# Reading the interface of a minibinder for Migration and invasion enhancer 1

The starting design is a helical minibinder of 75 residues, modelled against Migration and invasion enhancer 1 from Acalyptratae.

Target sequence: MVKVEVEYCGVCNFSGQCHLLREFLLASSPDLDISCHKGRRGSFEVAIDGQLVHSKLSCLAFPQHASVLAQVQKAERGEPVEKVLEQPIKDCVVM

Starting design: SYARIVRRYITDIVRSMRKEMSPDAVHQAWNMLVQARESGNLLKLALNYIMEEYPHISDRLKRKMREFIKVLDQQ

The two are predicted to dock like this:
């Protein structure tokens, strides 16, 4: 069973970001063990089976949800996980 | 027509958020909407999370979000 741990900034109001990621992942991987934990200011850090795959502290961006799912699915197959793709930090432009 | 409806509502809601929320809060909420845009269920969750995280936004803005949720329920 794959474990996902997310550290997020509570004072930044990032709990909703974590819950949205959790719901996105559970829709495709319902057996996923995923937890959201309050932590460092500015954080949104995603680890899969103890391996860090995304750091907002490092890149200043949120992860692309589909990229996190792709790495979760690799871990479910016993394959090595890699860093996920970032969601661009652009002006609020709708596609 | 799903994509066009979603784009229209997100654009209008973000424009309204800019009038009453800080730039950082707008960017965070916008990111949630964009990440959820391909699923009506996730969009409804995102809209509810935004209203929960920013409970003091205007009733007009909350009404826009609830109207979007209602439209998503019809999809």
């Amino acid at each position: 069973m794959v474990k996902v741990e997310v550290e997020y900034c509570g004072v930044c109001n990032f709990s909703g970001q974590c819950h949205l990621l959790r719901e996105f992942l559970l829709a495709s991987s319902p057996d996923l063990d995923i937890s959201c934990h309050k932590g460092r200011r500015g954080s949104f850090e995603v680890a899969i089976d103890g391996q860090l795959v995304h750091s907002k502290l490092s890149c200043l961006a949120f992860p692309q949800h589909a990229s996190v799912l792709a790495q979760v699915q690799k871990a479910e197959r016993g394959e090595p996980v890699e860093k996920v793709l970032e969601q661009p930090i652009k002006d609020c432009v709708v596609m | 027509s799903y994509a066009r409806i979603v784009r229209r509502y997100i654009t209008d809601i973000v424009r309204s958020m800019r009038k009453e929320m800080s730039p950082d809060a707008v960017h965070q909420a916008w990111n949630m909407l964009v990440q959820a845009r391909e699923s009506g269920n996730l969009l409804k969750l995102a809209l509810n999370y935004i209203m929960e995280e920013y409970p003091h936004i205007s009733d007009r803005l909350k009404r826009k979000m609830r109207e979007f949720i209602k439209v998503l329920d019809q999809q």

Binder helix 2 runs through the middle of the interface. Its Gln28, Asn31 and Gln35 form hydrogen bonds with the target, while Met32 and Ala36 rest against target Leu20. Binder helix 3 lays Leu42, Leu45, Ala46 and Tyr49 along the target helix that carries Leu20, and its Glu53 reaches target Asn13 and Ser15. Binder helices 1 and 2 also meet the target's C-terminal loop.

Every structure and binding outcome here is computed, and none has been measured. Each trial is compared with the baseline, the best design up to that point, and its mutations carry forward only if the variant becomes the new baseline.

## Trial 1: Val26→Arg and Leu42→Tyr

Our model suggests that Val26→Arg with Leu42→Tyr severely hinders recognition of the target. In the starting design, Val26 on helix 2 only grazes target Cys92, whereas Leu42 nestles against target Leu20, Glu23 and Phe24. The variant cannot be placed reliably on the target. Tyrosine may be too bulky for the leucine's site, but the new arginine could also be responsible.

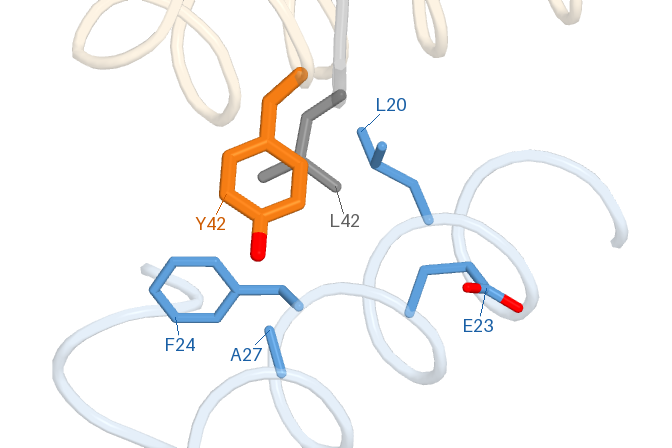
Leu42→Tyr, with the old side chain in gray, the new one in orange, and target Leu20, Glu23, Phe24 and Ala27 in blue. The close-ups each come from a single predicted structure, whose polar contacts are dashed; only those that persist from model to model count as bonds in the text.

## Trial 2: Arg37→Lys

Arg37→Lys improves predicted binding. The arginine on helix 2 lies against target Met95, while lysine keeps the positive charge but finds no consistent partner. Binder Gln28 also loses its packing and backbone hydrogen bond with target Gln17. These losses do not explain the gain. The Lys37 variant becomes the baseline.

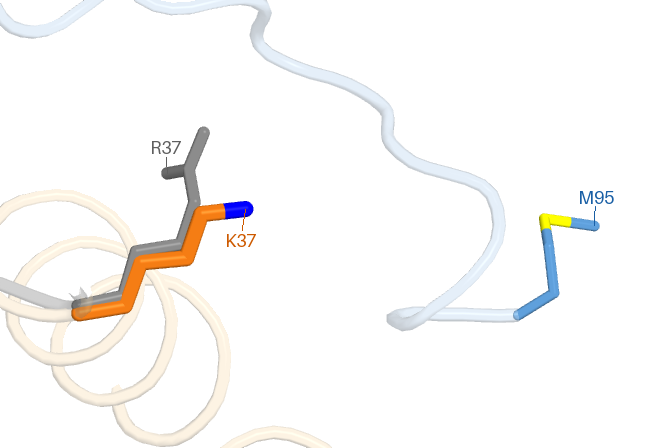
Arg37→Lys beside target Met95.

## Trial 3: Gln35→Asn and Glu53→Leu

The Gln35→Asn and Glu53→Leu mutations greatly compromise predicted affinity for the target. Asn35 keeps the hydrogen bonds to the backbone of target Pro63 and His65 and adds others to His65 and Gln87. Leu53 still touches target Asn13 but cannot make glutamate's bond to Ser15.

Elsewhere, binder Gln28 trades target Asn13 and Phe62 for Gln17, and binder Ala36 leaves target Leu20. The shorter amide may make its bonds at the cost of shifting helix 2, although the two mutations cannot be separated.

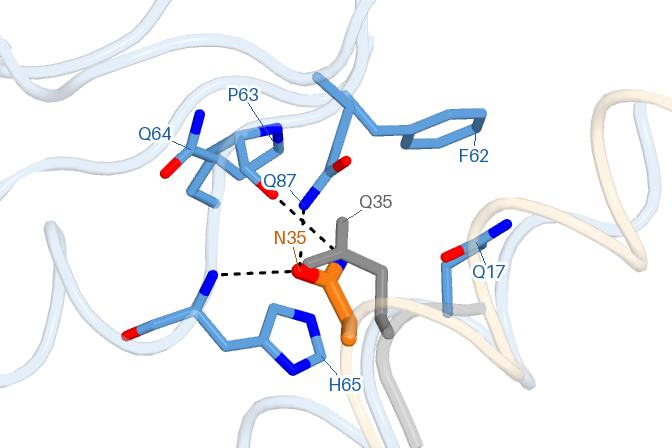
Gln35→Asn among target Gln17, Phe62, Pro63, Gln64, His65 and Gln87.

## Trial 4: Ala36→Ile and Glu53→Arg

For this binder, Ala36→Ile with Glu53→Arg strongly hinders modelled binding. In the baseline, Ala36 meets target Leu20 and Glu53 hydrogen-bonds to target Ser15. No dependable arrangement emerges for the variant. Isoleucine might crowd the leucine, and arginine brings extra length and the opposite charge to position 53, so either could be at fault.

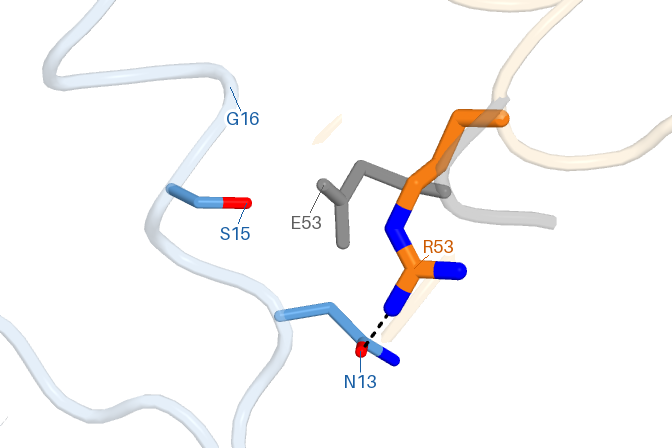
Glu53→Arg near target Asn13, Ser15 and Gly16.

## Trial 5: Gln35→Lys

Our model suggests that Gln35→Lys sharply impairs recognition of the target. Glutamine hydrogen-bonds to the backbone of target Pro63 and His65 and lies against His65 and Gln87. With lysine, the binder's placement becomes uncertain. An amide can both donate and accept hydrogen bonds, whereas lysine's charged tip only donates, which plausibly makes it a poor partner for this stretch of backbone.

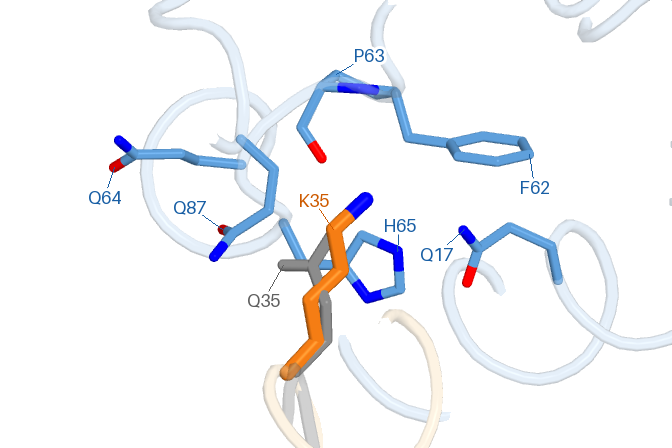
Gln35→Lys, laid onto the earlier design's pose, near target Pro63, Gln64, His65 and Gln87.

## Trial 6: Gln35→Thr and Leu45→Trp

Gln35→Thr with Leu45→Trp greatly weakens predicted binding. Threonine is probably too short to reach the target backbone as Gln35 does. On helix 3, tryptophan puts a large ring where Leu45 rests on target Glu23. The variant has no trustworthy bound structure, and the cost cannot be assigned to either mutation alone.

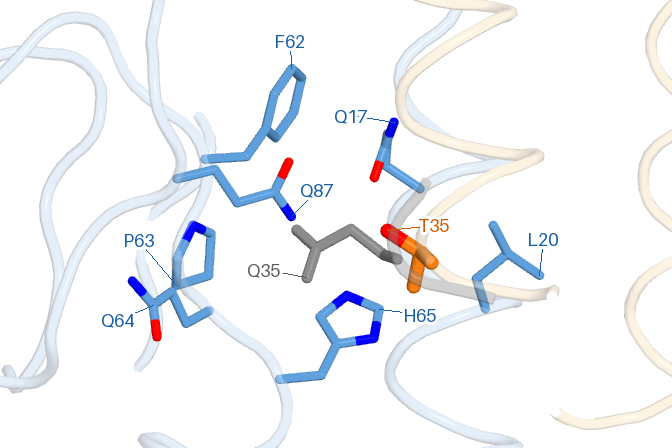
Gln35→Thr with target Leu20, Pro63, His65 and Gln87.

## Trial 7: Glu53→Ala

The Glu53→Ala mutation compromises computed affinity for the target. Alanine gives up the hydrogen bond to target Ser15 and only brushes Asn13. Binder His27 gains a bond to the backbone of target Ile89, and binder Gln28 regains target Gln17, but these apparently do not compensate. A polar contact at this end of helix 3 seems useful.

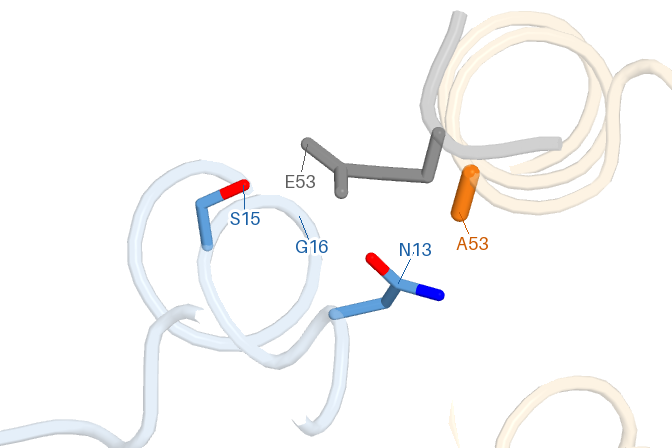
Glu53→Ala beside target Asn13, Ser15 and Gly16.

## Trial 8: Trp30→Arg

For this binder, Trp30→Arg is predicted to hinder binding severely. In the baseline, Trp30 on helix 2 only skims target Pro88 and Val93, yet the arginine variant finds no well-defined position. Such light contacts do not account for so large a loss. The ring may offer a nonpolar surface to the target's C-terminal loop, or support the binder's own fold.

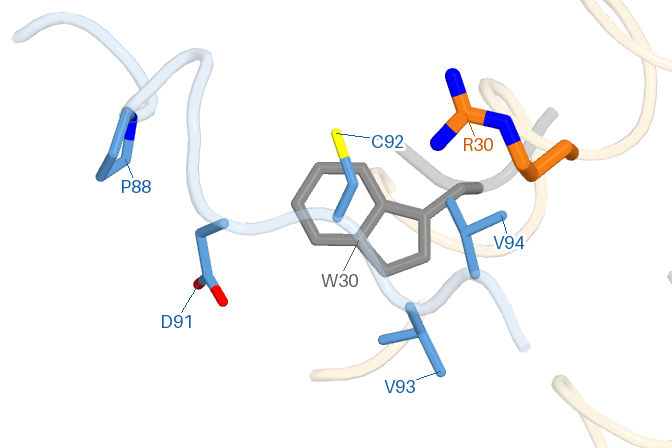
Trp30→Arg with target Pro88, Asp91, Cys92, Val93 and Val94.

## Trial 9: Ala46→Val

Our model suggests that Ala46→Val greatly hinders recognition of the target. The alanine's methyl group on helix 3 sits directly against target Leu20, and with valine the complex is no longer reliably modelled. Both side chains are nonpolar, so size is the likely problem: there seems to be no room for a branched residue.

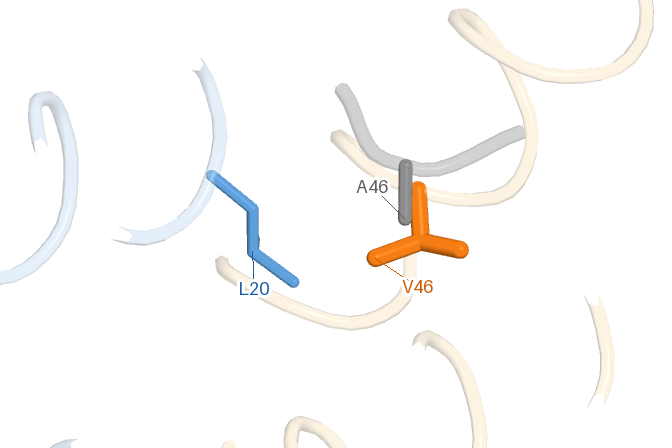
Ala46→Val next to target Leu20.

## Trial 10: Ala46→Thr and Glu53→Gly

Ala46→Thr with Glu53→Gly weakens predicted binding by a wide margin. No convincing complex results. Threonine is branched like valine and may likewise crowd target Leu20. Glycine removes the side chain that meets target Asn13 and Ser15, and it tends to loosen helices. Both positions have proved sensitive alone, so both may contribute.

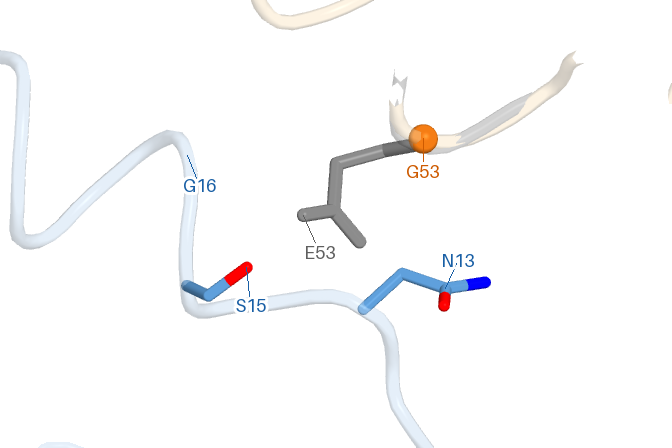
Glu53→Gly, laid onto the earlier design's pose, near target Asn13, Ser15 and Gly16.

## Trial 11: Gln28→Ser and Tyr49→Leu

The Gln28→Ser and Tyr49→Leu mutations boost predicted affinity for the target. Ser28 stays against target Phe14 and Phe62, and it exchanges glutamine's bond to the Asn13 backbone for hydrogen bonds to Gln17 through its own side chain and backbone. Leu49 covers target Gly16 and His19 as tyrosine does, while binder Leu45 now also reaches target His19 and Leu20.

Smaller side chains may let the helices settle closer, though neither mutation can take sole credit. Both join Lys37 in the baseline.

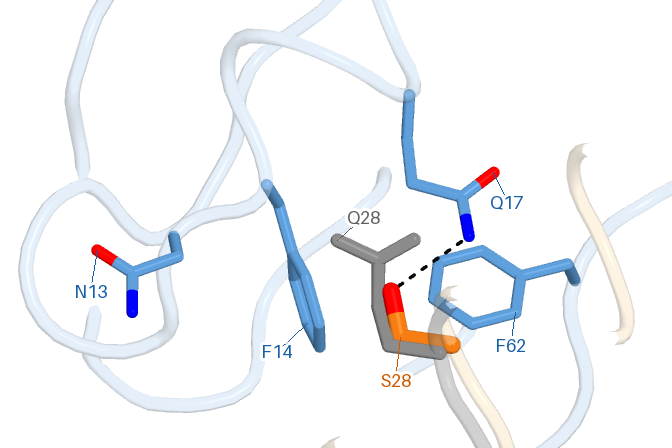
Gln28→Ser among target Asn13, Phe14, Gln17 and Phe62.

## Trial 12: Arg18→Pro and Leu45→Met

For this binder, Arg18→Pro with Leu45→Met hinders computed binding. Met45 keeps leucine's contacts with target Leu20 and Glu23 but loses His19. Binder position 18 has no lasting target contact before or after, although proline could distort helix 1. The loss may therefore come from the interface, the fold or both.

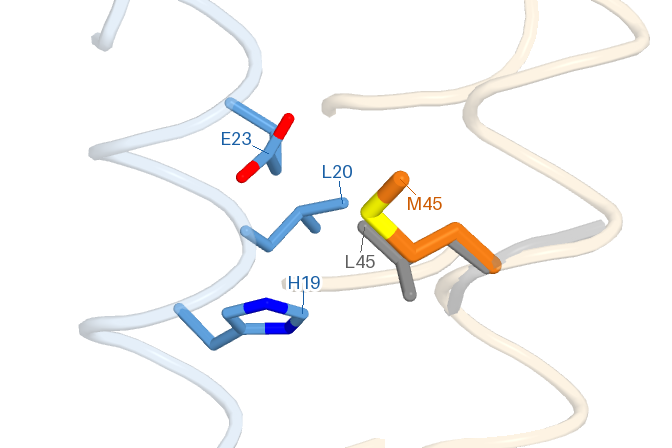
Leu45→Met beside target His19, Leu20 and Glu23.

## Trial 13: Leu49→Gln

Our model suggests that Leu49→Gln strongly impairs recognition of the target. Glutamine retains the contacts with target Gly16 and His19 and even adds a hydrogen bond to His19, so the contacts alone do not explain the result. One inference is that withdrawing a polar amide from water costs more here than the new bond repays.

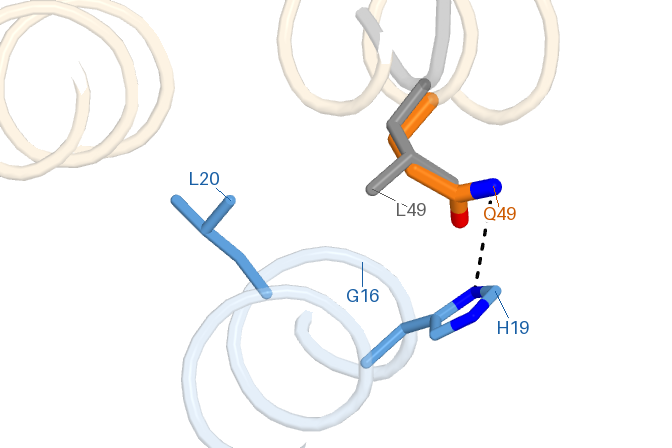
Leu49→Gln with target Gly16, His19 and Leu20.

## Trial 14: His27→Phe and Gln35→Asp

His27→Phe with Gln35→Asp is expected to weaken binding drastically. In the baseline, His27 on helix 2 touches target Phe62 and Ile89, and Gln35 bonds to the target backbone. The variant's position is unresolved. Aspartate is shorter than glutamine and its charged side chain cannot donate a hydrogen bond, which makes it a plausible cause, but phenylalanine may contribute too.

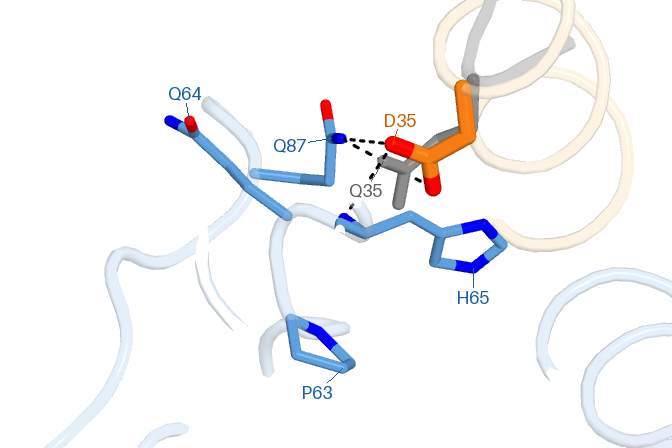
Gln35→Asp near target Pro63, Gln64, His65 and Gln87.

## Trial 15: Leu49→Ala

The Leu49→Ala mutation compromises modelled affinity for the target. Alanine loses target His19 and scarcely reaches Gly16, and binder Leu45 slips off target Leu20. Binder Arg7 and Ile10 pick up target Met95 without making up the difference. The penalty is smaller than with glutamine, suggesting that this site tolerates a gap better than a polar amide.

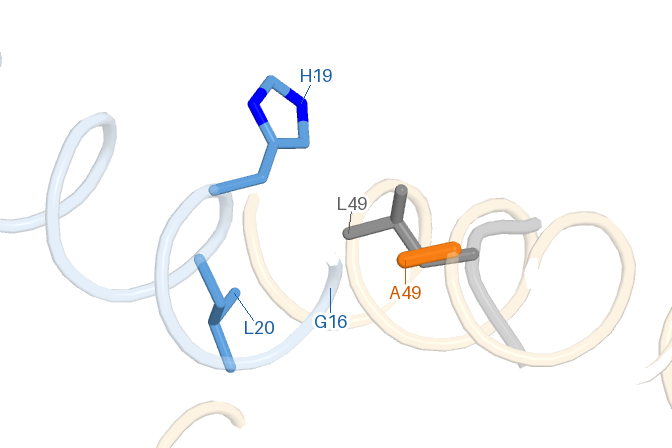
Leu49→Ala beside target Gly16, His19 and Leu20.

## Trial 16: Trp30→His and Gln35→Thr

For this binder, Trp30→His with Gln35→Thr greatly hinders predicted binding. Position 30 swaps a glancing contact with target Pro88 for one with Asp91. Thr35 touches target Leu20 and His65 and hydrogen-bonds to Gln87, but the bonds to the Pro63 and His65 backbone are gone. Binder Leu42 also loses target Glu23 and Phe24, and binder His27 loses target Phe62. A missing anchor at position 35 could loosen the interface, though removing the tryptophan may matter as well.

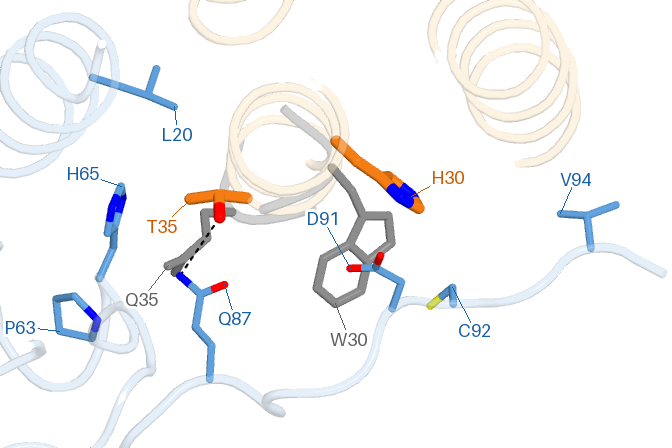
Gln35→Thr and Trp30→His with target Leu20, Pro63, His65, Gln87, Asp91, Cys92 and Val94.

## Trial 17: Ser28→Asn and Glu53→Asp

Our model suggests that Ser28→Asn with Glu53→Asp enhances recognition of the target. Asn28 leaves target Phe62 but keeps Phe14, and it combines serine's bonds to Gln17 with the Asn13 backbone bond seen earlier with glutamine. In the baseline, Glu53 only grazes target Asn13, Ser15 and Gly16, whereas Asp53 rests on Asn13 and hydrogen-bonds to the Gly16 backbone.

Binder His27 and Leu45 lose target Phe62 and His19, respectively, but the polar gains appear to outweigh this. Either mutation could drive the improvement, and both are kept.

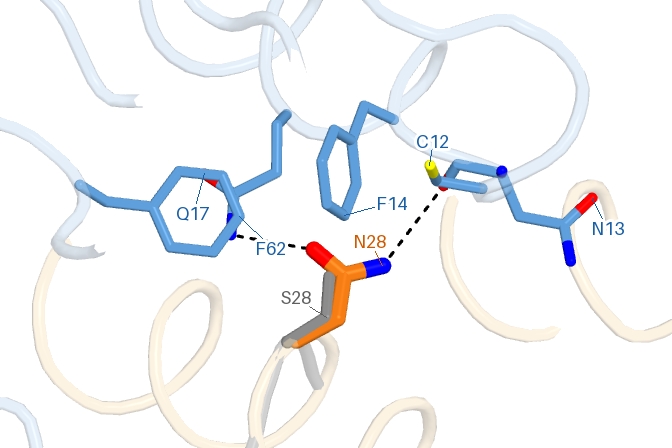
Ser28→Asn among target Cys12, Asn13, Phe14, Gln17 and Phe62.

## What this target wants from a binder

The best design in the series is the trial 17 variant, which is predicted to bind far better than the start. It differs from the start by Gln28→Asn, Arg37→Lys, Tyr49→Leu and Glu53→Asp.

Final design: SYARIVRRYITDIVRSMRKEMSPDAVHNAWNMLVQAKESGNLLKLALNLIMEDYPHISDRLKRKMREFIKVLDQQ

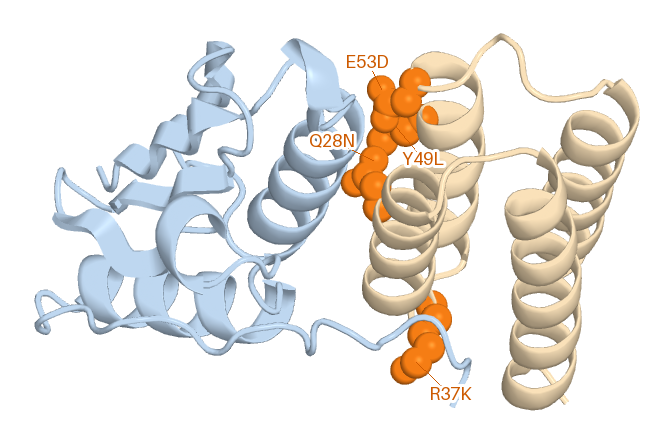
The final complex, with the target in pale blue, the binder in pale orange and the side chains that differ from the start as orange spheres.

The predictions favor a close nonpolar fit around target Leu20, supplied by binder Met32, Ala36, Leu42, Leu45, Ala46 and Leu49. Position 46 does best small, and position 49 prefers leucine to alanine or glutamine. Added bulk at 36, 42 or 45 looks risky, although it is tested only alongside other mutations.

Around that patch, they favor polar side chains of a length that reaches the target's backbone: Gln35 for target Pro63 and His65, Asn28 for target Asn13, and Asp53 for target Gly16. Binder Asn28 and Asn31 also bond to target Gln17. Along the target's C-terminal loop, the preferred binder keeps Trp30 and Lys37, which in the final complex meet target Asp91 and Cys92, and target Met95, respectively.

The predictions argue against replacing Gln35, since every variant lacking it fares far worse, though only lysine is tested alone. They also disfavor branching at binder position 46, arginine at 30 and trimming 53 to alanine. As Gln49 shows, an added hydrogen bond is not enough reason to put a polar group into the nonpolar patch.